# Antibody Fv edits against a bacterial plasmid stabilization protein

A helical glutamine, hydrogen-bonded by several heavy-chain residues, marks the site on this bacterial plasmid stabilization protein. Every complex described here is a computed model, and every binding outcome is a prediction rather than a measurement.

Target: MRLAWQSQAKVEFVEALKYYRDQAGLDIARDFNQATMQAAQRLLDYPEMGAQTGHGARRFVLHDYPYTLVYRVMPETIIIVAVAHHSRRPGYWAGRR

Starting Fv: VH: DVQLKQSGPGLVQPSQSLSITCTVSGFSLTDYGVHWVRQSPGKGLEWLGVILMGDLTFYNAAFISRLTISKDNSKSQVFFKMNSLQANDTGIYYCGRSESRGAMAYWGQGTSVTVSS VL: DIQMTQTTSSLSASLGDRVTISCRASQDIDNYLNWYQQKPDGTVKLLIYYTDKLHSGVPSRFSGSGSGTDYSLTISNLEQEDIATYFCQQSVKTPFTFGGGTKLEIK

The two are predicted to dock like this:
């Protein structure tokens, strides 16, 4: 099982890292990075642990940050479709493949 | 035109609570963190905490038991509440917006707080 | 907590002088070092962020340098309006601690 990132999800992740770096300092940005990578590893280990959310996708909420990983499970791949801040409109990522 | 304007009481009795409202303009509280800092004769400048988008907060551990920072995005207001004030809490309290690398680029005018004995 | 030390609490210099204000961190702060100016009326302004980045609207006579634990603010061609207290601050790790300040006076 491999991990892949949709291009818009990469942008969202980088934007979130920059936000925390600029607004809360380097240490908190590093913690967000670690929390996100640990969440992604759990999805590789347990692909169906996230709740179903429509459009063939699942969601996994980060405990300590107001972000959700939206992902799809393919035969050999977990595709991260969005790194979604909780203030975004539900399903805004639905057009992403 | 970024501005932070502070309001709140200037004189507080010992063991009472301090409440300060920081009203912001020229930016959205959904996009920027707001920090709180105080300046006192005995301890100089002290960072107290920050509130971020999604109401995520981080506090200086020395204050976490008696400090609450909250906000109302629709009113562009950040609220600072500190309980159990003592004489050594006398000082000037500032709110400020960070812009890059945690630096506070914009500061409120300050709220002078005196804790009378 | 990361301790920030400004060993010089007061500094006297003449108009046109070049002055350097030092700041030391108790551990490596990865260039997350900011400089603030507090005027006598209490107004606080950001001068330099991330060691050497000049904040918008700040005169180019202000510059910053350093790395690791040792940082400096330099003011070239000192002007009357530069009478103030200068604070360093680290922003690598909460709480974002400040130095004790260096008060600059014109003699």
């Amino acid at each position: 099982m491999r991990l892949a990132w949709q291009s818009q999800a990469k942008v969202e992740f980088v934007e979130a890292l920059k936000y925390y770096r600029d607004q809360a300092g380097l240490d908190i940005a590093r913690d967000f990075n670690q929390a996100t990578m640990q969440a992604a590893q759990r999805l590789l280990d347990y692909p169906e642990m996230g709740a179903q959310t429509g459009h063939g996708a699942r969601r996994f909420v980060l405990h300590d940050y107001p972000y959700t990983l939206v992902y799809r499970v393919m035969p050999e791949t977990i595709i991260i479709v969005a790194v979604a801040h909780h203030s975004r409109r539900p399903g805004y990522w639905a057009g992403r493949r | 035109d970024v501005q932070l304007k502070q309001s709140g009481p200037g004189l507080v009795q010992p063991s009472q609570s301090l409440s300060i409202t920081c009203t912001v303009s020229g930016f959205s509280l959904t996009d920027y963190g707001v920090h709180w800092v105080r300046q006192s004769p005995g301890k100089g400048l002290e960072w107290l905490g920050v509130i971020l988008m999604g109401d995520l907060t981080f506090y200086n551990a020395a204050f976490i038991s008696r400090l609450t920072i909250s906000k109302d995005n629709s009113k562009s207001q950040v609220f600072f509440k500190m309980n159990s004030l003592q004489a050594n809490d006398t000082g000037i309290y500032y709110c400020g917006r960070s812009e890059s690398r945690g630096a506070m680029a914009y500061w409120g005018q300050g709220t002078s707080v005196t804790v009378s004995s | 907590d990361i301790q920030m030390t400004q060993t010089t609490s007061s500094l006297s210099a003449s108009l046109g002088d070049r002055v350097t204000i030092s700041c030391r961190a108790s551990q490596d702060i990865d260039n997350y070092l900011n400089w603030y100016q507090q005027k006598p009326d209490g107004t606080v302004k950001l001068l330099i962020y991330y060691t050497d980045k000049l904040h918008s609207g700040v005169p180019s006579r202000f510059s910053g340098s350093g790395s690791g634990t040792d940082y400096s603010l330099t003011i070239s061609n000192l002007e009357q309006e530069d009478i103030a207290t200068y604070f360093c601050q680290q922003s690598v790790k909460t709480p974002f601690t400040f130095g004790g300040g260096t008060k600059l006076e014109i003699k």

Numbering is sequential along each chain. The prefixes H: and L: denote the binder's heavy and light chains, and unprefixed residues belong to the target. The glutamine is Gln23, held by H:Gly33, H:His35 and H:Ser98. Each candidate adds one edit to the best design so far, initially the starting Fv, and is compared with it.

## 1. Candidate H:L56F

H:Leu56, in CDR-H2, rests against Tyr20 and Tyr65. On this prediction, H:L56F would make binding much weaker. Phenylalanine meets Asp64 and Tyr65 but leaves Tyr20, while the H:Leu52–Ala24 and H:Ser98–Gln23 packing disappears. The ring probably fits poorly between the tyrosines.

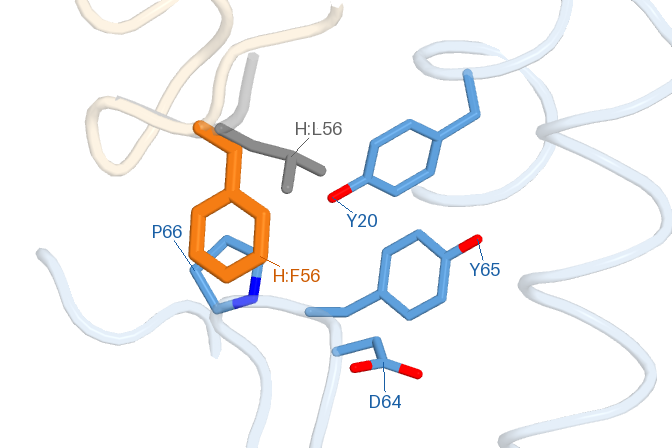
H:L56F beside Tyr20, Asp64, Tyr65 and Pro66, with the old side chain gray, the new one orange and target residues blue. These views use one predicted model apiece and draw its polar contacts as dashes; only those that persist from model to model count as bonds in the text.

## 2. Candidate L:D30K

L:Asp30, in CDR-L1, touches Leu26 and forms a salt bridge with Arg30. Predicted binding after L:D30K is essentially unchanged. Lysine loses both interactions and puts a positive charge near Arg30, suggesting that the aspartate's bridge contributes little.

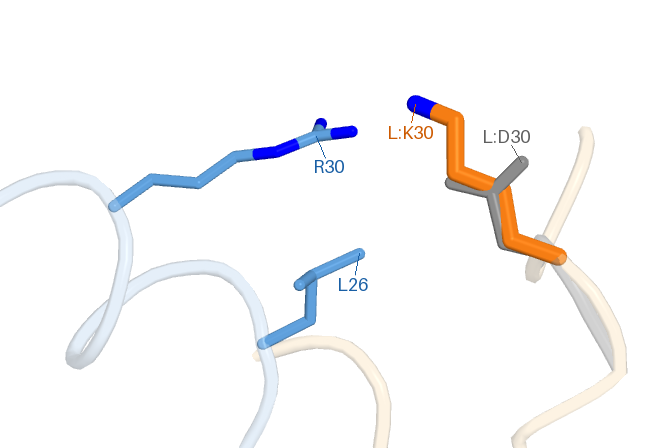
L:D30K with Leu26 and Arg30.

## 3. Candidate H:S98N

H:Ser98, in CDR-H3, lies against Gln23 and hydrogen-bonds to it. The H:S98N edit compromises predicted affinity. Asparagine makes only a backbone hydrogen bond to Gln23. H:Phe58 replaces H:Leu52 against Ala24, and L:Asp30 loses its contacts, so the larger side chain may displace the binder.

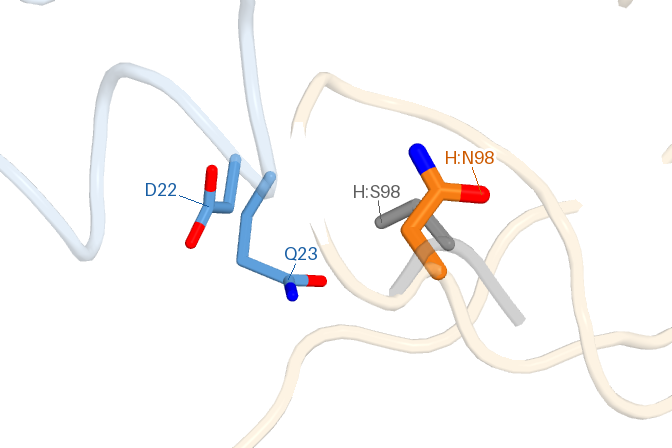
H:S98N with Asp22 and Gln23.

## 4. Candidate H:F58L

H:Phe58, in CDR-H2, makes a hydrophobic contact with Ile28. On this prediction, H:F58L would leave binding about the same. Leucine still reaches Ile28, although the H:Ser98 hydrogen bond to Gln23 disappears. An aromatic ring seems unnecessary here.

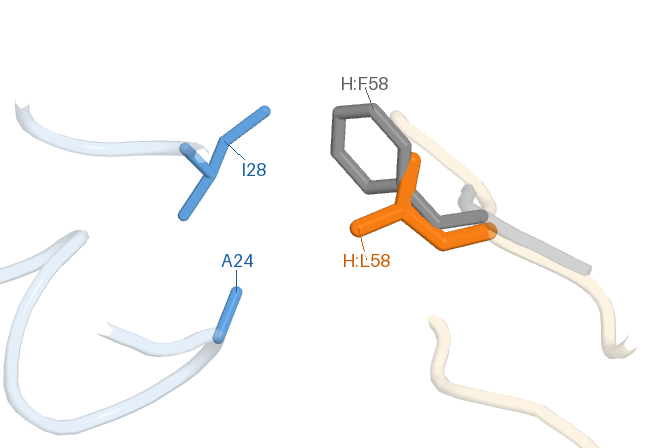
H:F58L with Ala24 and Ile28.

## 5. Candidate H:F58V

Valine now replaces the H:Phe58 ring that meets Ile28. Modeled binding after H:F58V shows little change. Valine only grazes Ile28, and the L:Asp30 salt bridge is lost, implying that neither contact matters greatly.

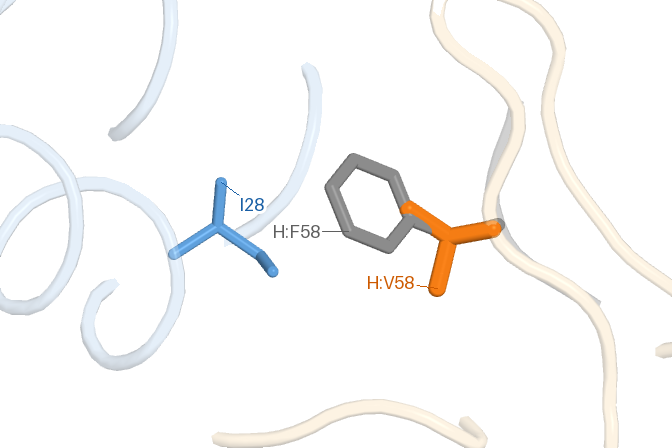
H:F58V next to Ile28.

## 6. Candidate H:L56I

H:Leu56, against Tyr20 and Tyr65, is exchanged for its isomer. The H:L56I edit is predicted to reduce affinity. Isoleucine contacts Pro66 instead of either tyrosine. Its branch lies closer to the backbone, so shape appears to matter beyond hydrophobicity.

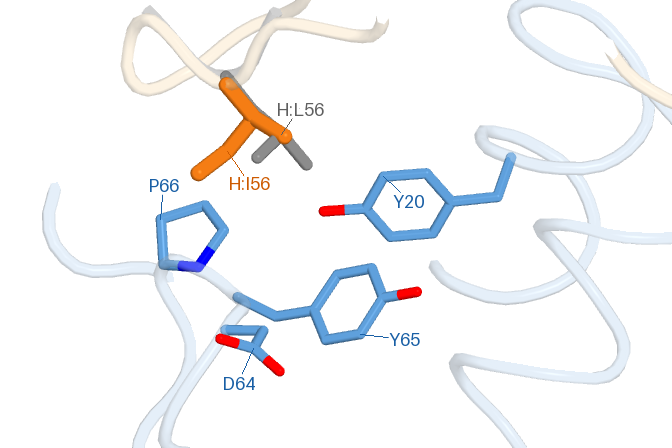
H:L56I with Tyr20, Asp64, Tyr65 and Pro66.

## 7. Candidate H:G102L

H:Gly102, in CDR-H3, forms a backbone-to-backbone hydrogen bond with Asp22. On this prediction, H:G102L would weaken binding severely. The model cannot place the binder reliably, so new contacts are unknown. Such a close backbone approach probably leaves no room for leucine.

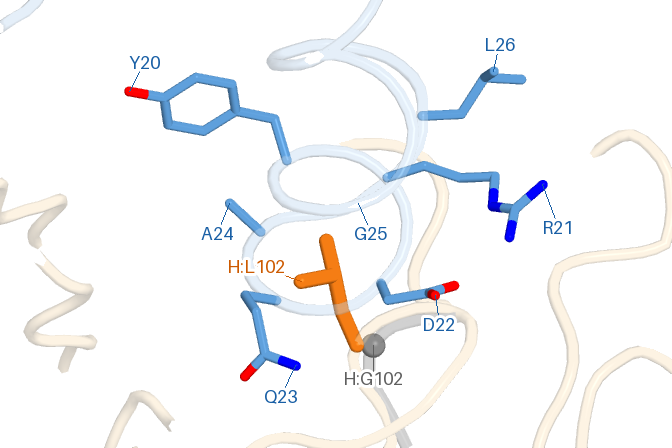
H:G102L laid onto the earlier design's pose, with target residues Tyr20 through Leu26.

## 8. Candidate L:Y32M

L:Tyr32, in CDR-L1, lies against Arg21 and Leu26. Predicted binding after L:Y32M is reduced. Methionine merely brushes both. H:Ser98 gains a backbone hydrogen bond to Gln23 but stops packing against it, and H:Leu52 leaves Ala24. A flexible chain likely covers this surface less well than a broad ring.

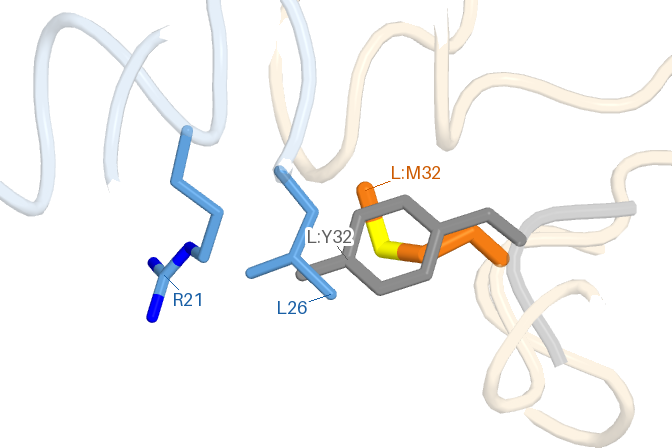
L:Y32M with Arg21 and Leu26.

## 9. Candidate H:G54S

H:Gly54, in CDR-H2, makes only marginal contact with Pro66 and His85. The H:G54S edit sharply lowers predicted affinity. Serine presses against Pro66, neighboring H:Met53 loses Tyr67 and His85, and Ala24 passes from H:Leu52 to H:Phe58. Even a small side chain may push this loop out of position.

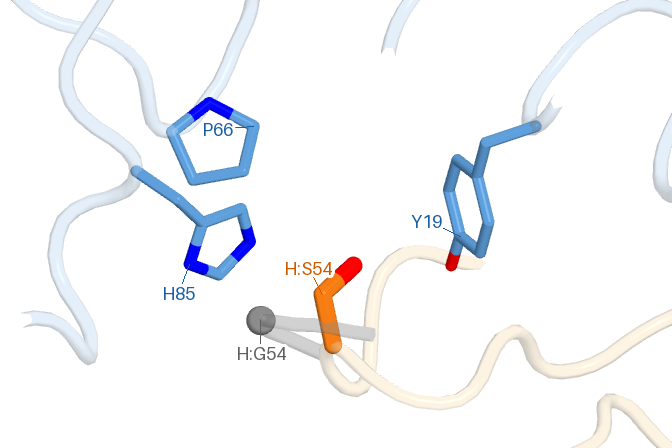
H:G54S with Tyr19, Pro66 and His85.

## 10. Candidate H:G102H

Histidine replaces H:Gly102, the backbone partner of Asp22. On this prediction, H:G102H would make binding far weaker. Again, no dependable placement emerges. Polar and nonpolar replacements fare alike, pointing to limited space or a backbone shape that needs glycine.

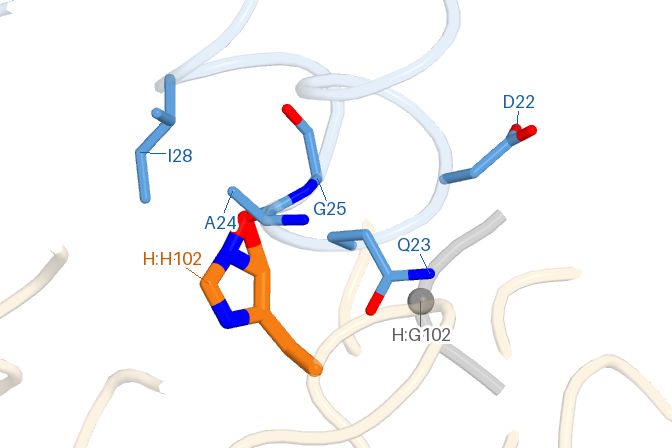
H:G102H with Asp22, Gln23, Ala24, Gly25 and Ile28.

## 11. Candidate L:Y32H

A smaller ring replaces L:Tyr32 against Arg21 and Leu26. Modeled binding after L:Y32H is weaker. Histidine keeps Leu26 but misses Arg21, while L:Asp30 loses its contacts and H:Leu52 leaves Ala24. As with methionine, incomplete coverage of the two target side chains is a plausible cause.

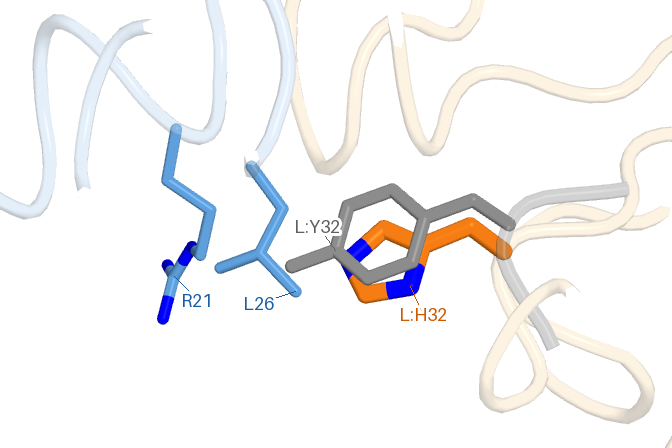
L:Y32H with Arg21 and Leu26.

## 12. Candidate L:D30E

L:Asp30, which touches Leu26 and pairs with Arg30, is lengthened by a methylene. The L:D30E edit boosts predicted affinity and is carried forward. Glutamate has the same partners, so the contacts alone do not explain the gain. Since lysine was tolerated, added reach may turn a marginal salt bridge into a useful one.

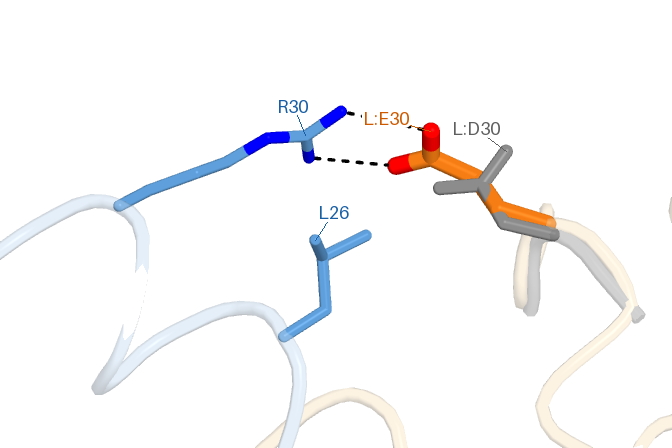
L:D30E with Leu26 and Arg30.

## 13. Candidate H:L56F

With L:Glu30 present, phenylalanine again replaces H:Leu56 at Tyr20 and Tyr65. On this prediction, H:L56F would make binding much weaker. The ring meets Asp64, Tyr65 and Pro66. Every replacement tried here gives up Tyr20, suggesting that leucine's value lies in spanning both tyrosines.

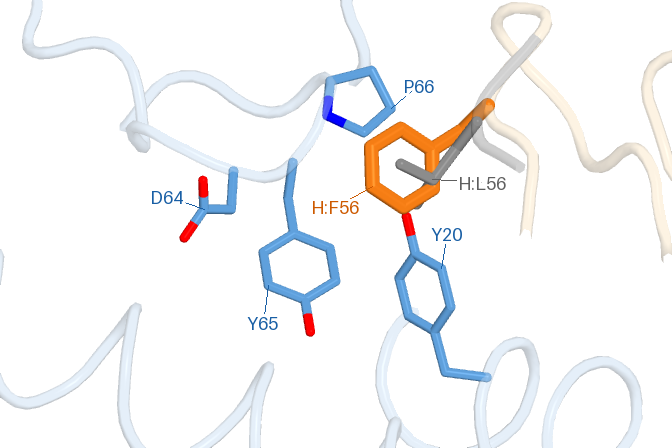
H:L56F with Tyr20, Asp64, Tyr65 and Pro66.

## 14. Candidate H:L52Q

H:Leu52, in CDR-H2, nestles among Tyr19, Tyr20, Gln23 and Ala24. Predicted binding after H:L52Q is greatly reduced. The complex is too uncertain for contacts to be assigned. Burying a polar amide against this largely nonpolar patch is probably costly.

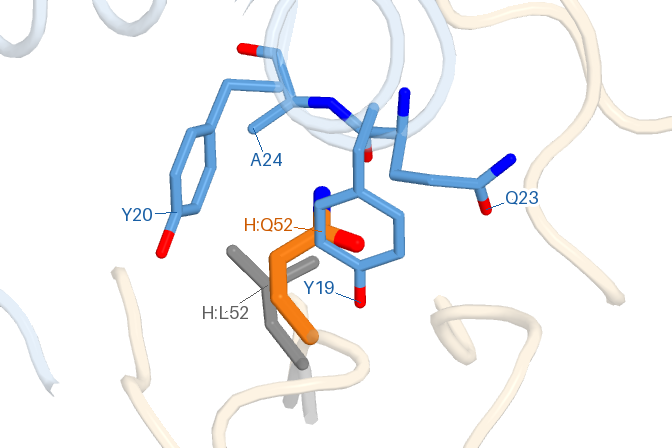
H:L52Q superposed on the earlier design's pose, with Tyr19, Tyr20, Gln23 and Ala24.

## 15. Candidate H:S100L

H:Ser100, in CDR-H3, skims Asp22. The H:S100L edit leaves predicted affinity about where it was. Leucine makes equally little contact, so this side chain likely points away from the interface.

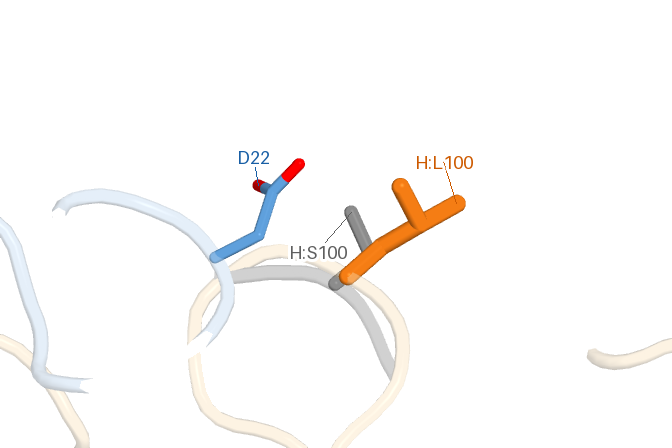
H:S100L near Asp22.

## 16. Candidate H:S98A

In the best design so far, H:Ser98 hydrogen-bonds to Gln23. On this prediction, H:S98A would make binding stronger, and the edit is retained. Alanine sits against Gln23 and makes a backbone hydrogen bond to it. Asparagine also made such a bond yet fared worse, so a small, close-fitting side chain seems to be the advantage.

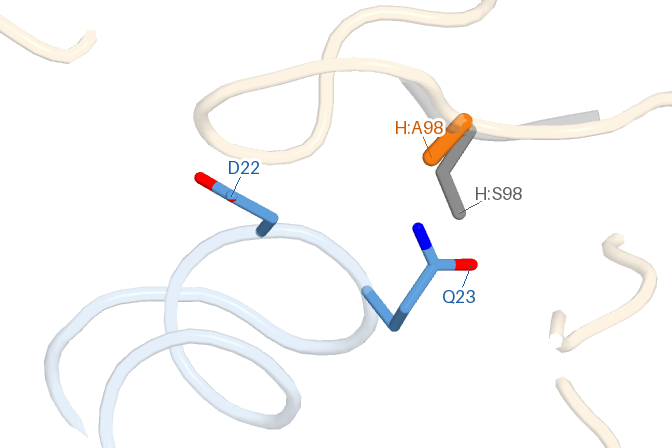
H:S98A with Asp22 and Gln23.

## 17. Candidate H:R101T

H:Arg101, in CDR-H3, lies against Arg21 despite their like charges and makes a backbone hydrogen bond with Asp22. Modeled binding after H:R101T falls steeply. Threonine keeps the hydrogen bond but loses Arg21, and L:Glu30 leaves Leu26. Arginines can stack, and their contact here apparently outweighs the repulsion.

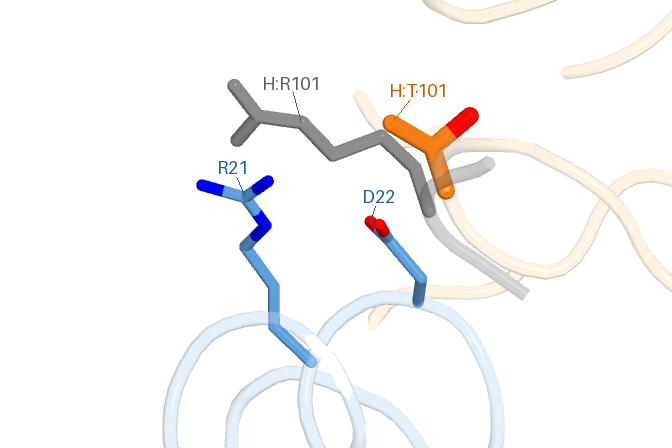
H:R101T with Arg21 and Asp22.

## 18. Candidate H:M53R

H:Met53, in CDR-H2, contacts Tyr19, Tyr67 and His85 and makes a backbone hydrogen bond to Tyr19. The H:M53R edit raises predicted affinity and is kept. Arginine preserves the Tyr19 and His85 interactions and now hydrogen-bonds to Tyr67. Its long stem probably stands in for methionine while its polar tip suits the tyrosine hydroxyl.

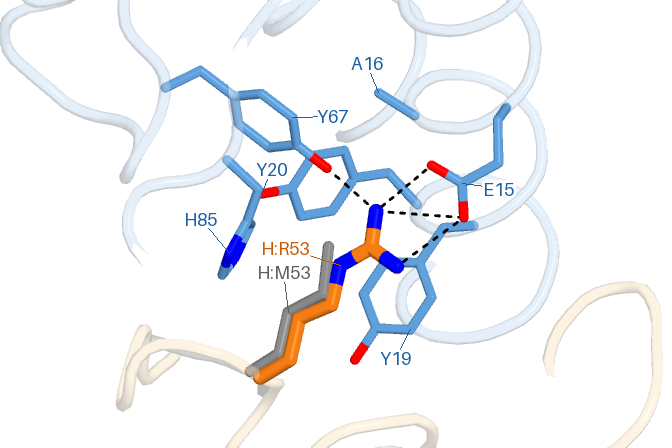
H:M53R with Tyr19, Tyr67, His85 and nearby target residues.

## Final design

The best design overall combines L:D30E, H:S98A and H:M53R. It is predicted to bind far better than the starting Fv, and its interface is modeled with confidence.

Final Fv: VH: DVQLKQSGPGLVQPSQSLSITCTVSGFSLTDYGVHWVRQSPGKGLEWLGVILRGDLTFYNAAFISRLTISKDNSKSQVFFKMNSLQANDTGIYYCGRAESRGAMAYWGQGTSVTVSS VL: DIQMTQTTSSLSASLGDRVTISCRASQDIENYLNWYQQKPDGTVKLLIYYTDKLHSGVPSRFSGSGSGTDYSLTISNLEQEDIATYFCQQSVKTPFTFGGGTKLEIK

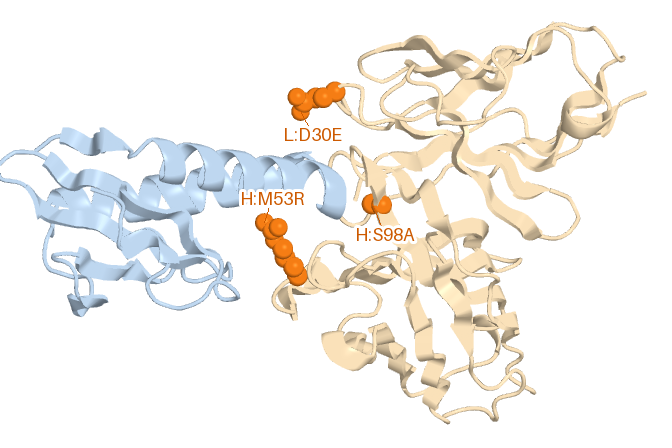
The whole final complex, with the target pale blue, the binder pale orange and side chains that differ from the start as orange spheres.

## What the predictions favor

The predictions favor a close approach to the target from Tyr19 to Asp27. Small residues suit the center, with H:Ala98 against Gln23 and H:Gly102 at the Asp22 backbone. H:Gly33 and H:His35 also hydrogen-bond to Gln23, while L:Val92, L:Lys93 and L:Phe96 cover Ala24 through Asp27, though none of these was varied.

The tyrosine-rich patch favors leucine at H:52 and H:56, glycine at H:54, and the long, hydrogen-bonding H:Arg53 toward Tyr67. Arg21 favors broad contact from H:Arg101 and L:Tyr32, and Arg30 is best matched by L:Glu30. H:58 and H:100 tolerate the replacements tried.

The changes to avoid are added bulk at H:54, H:98 or H:102, a polar amide at H:52, a ring or β-branch at H:56, and smaller side chains at L:32 or H:101, even where shortening would remove an apparent charge clash.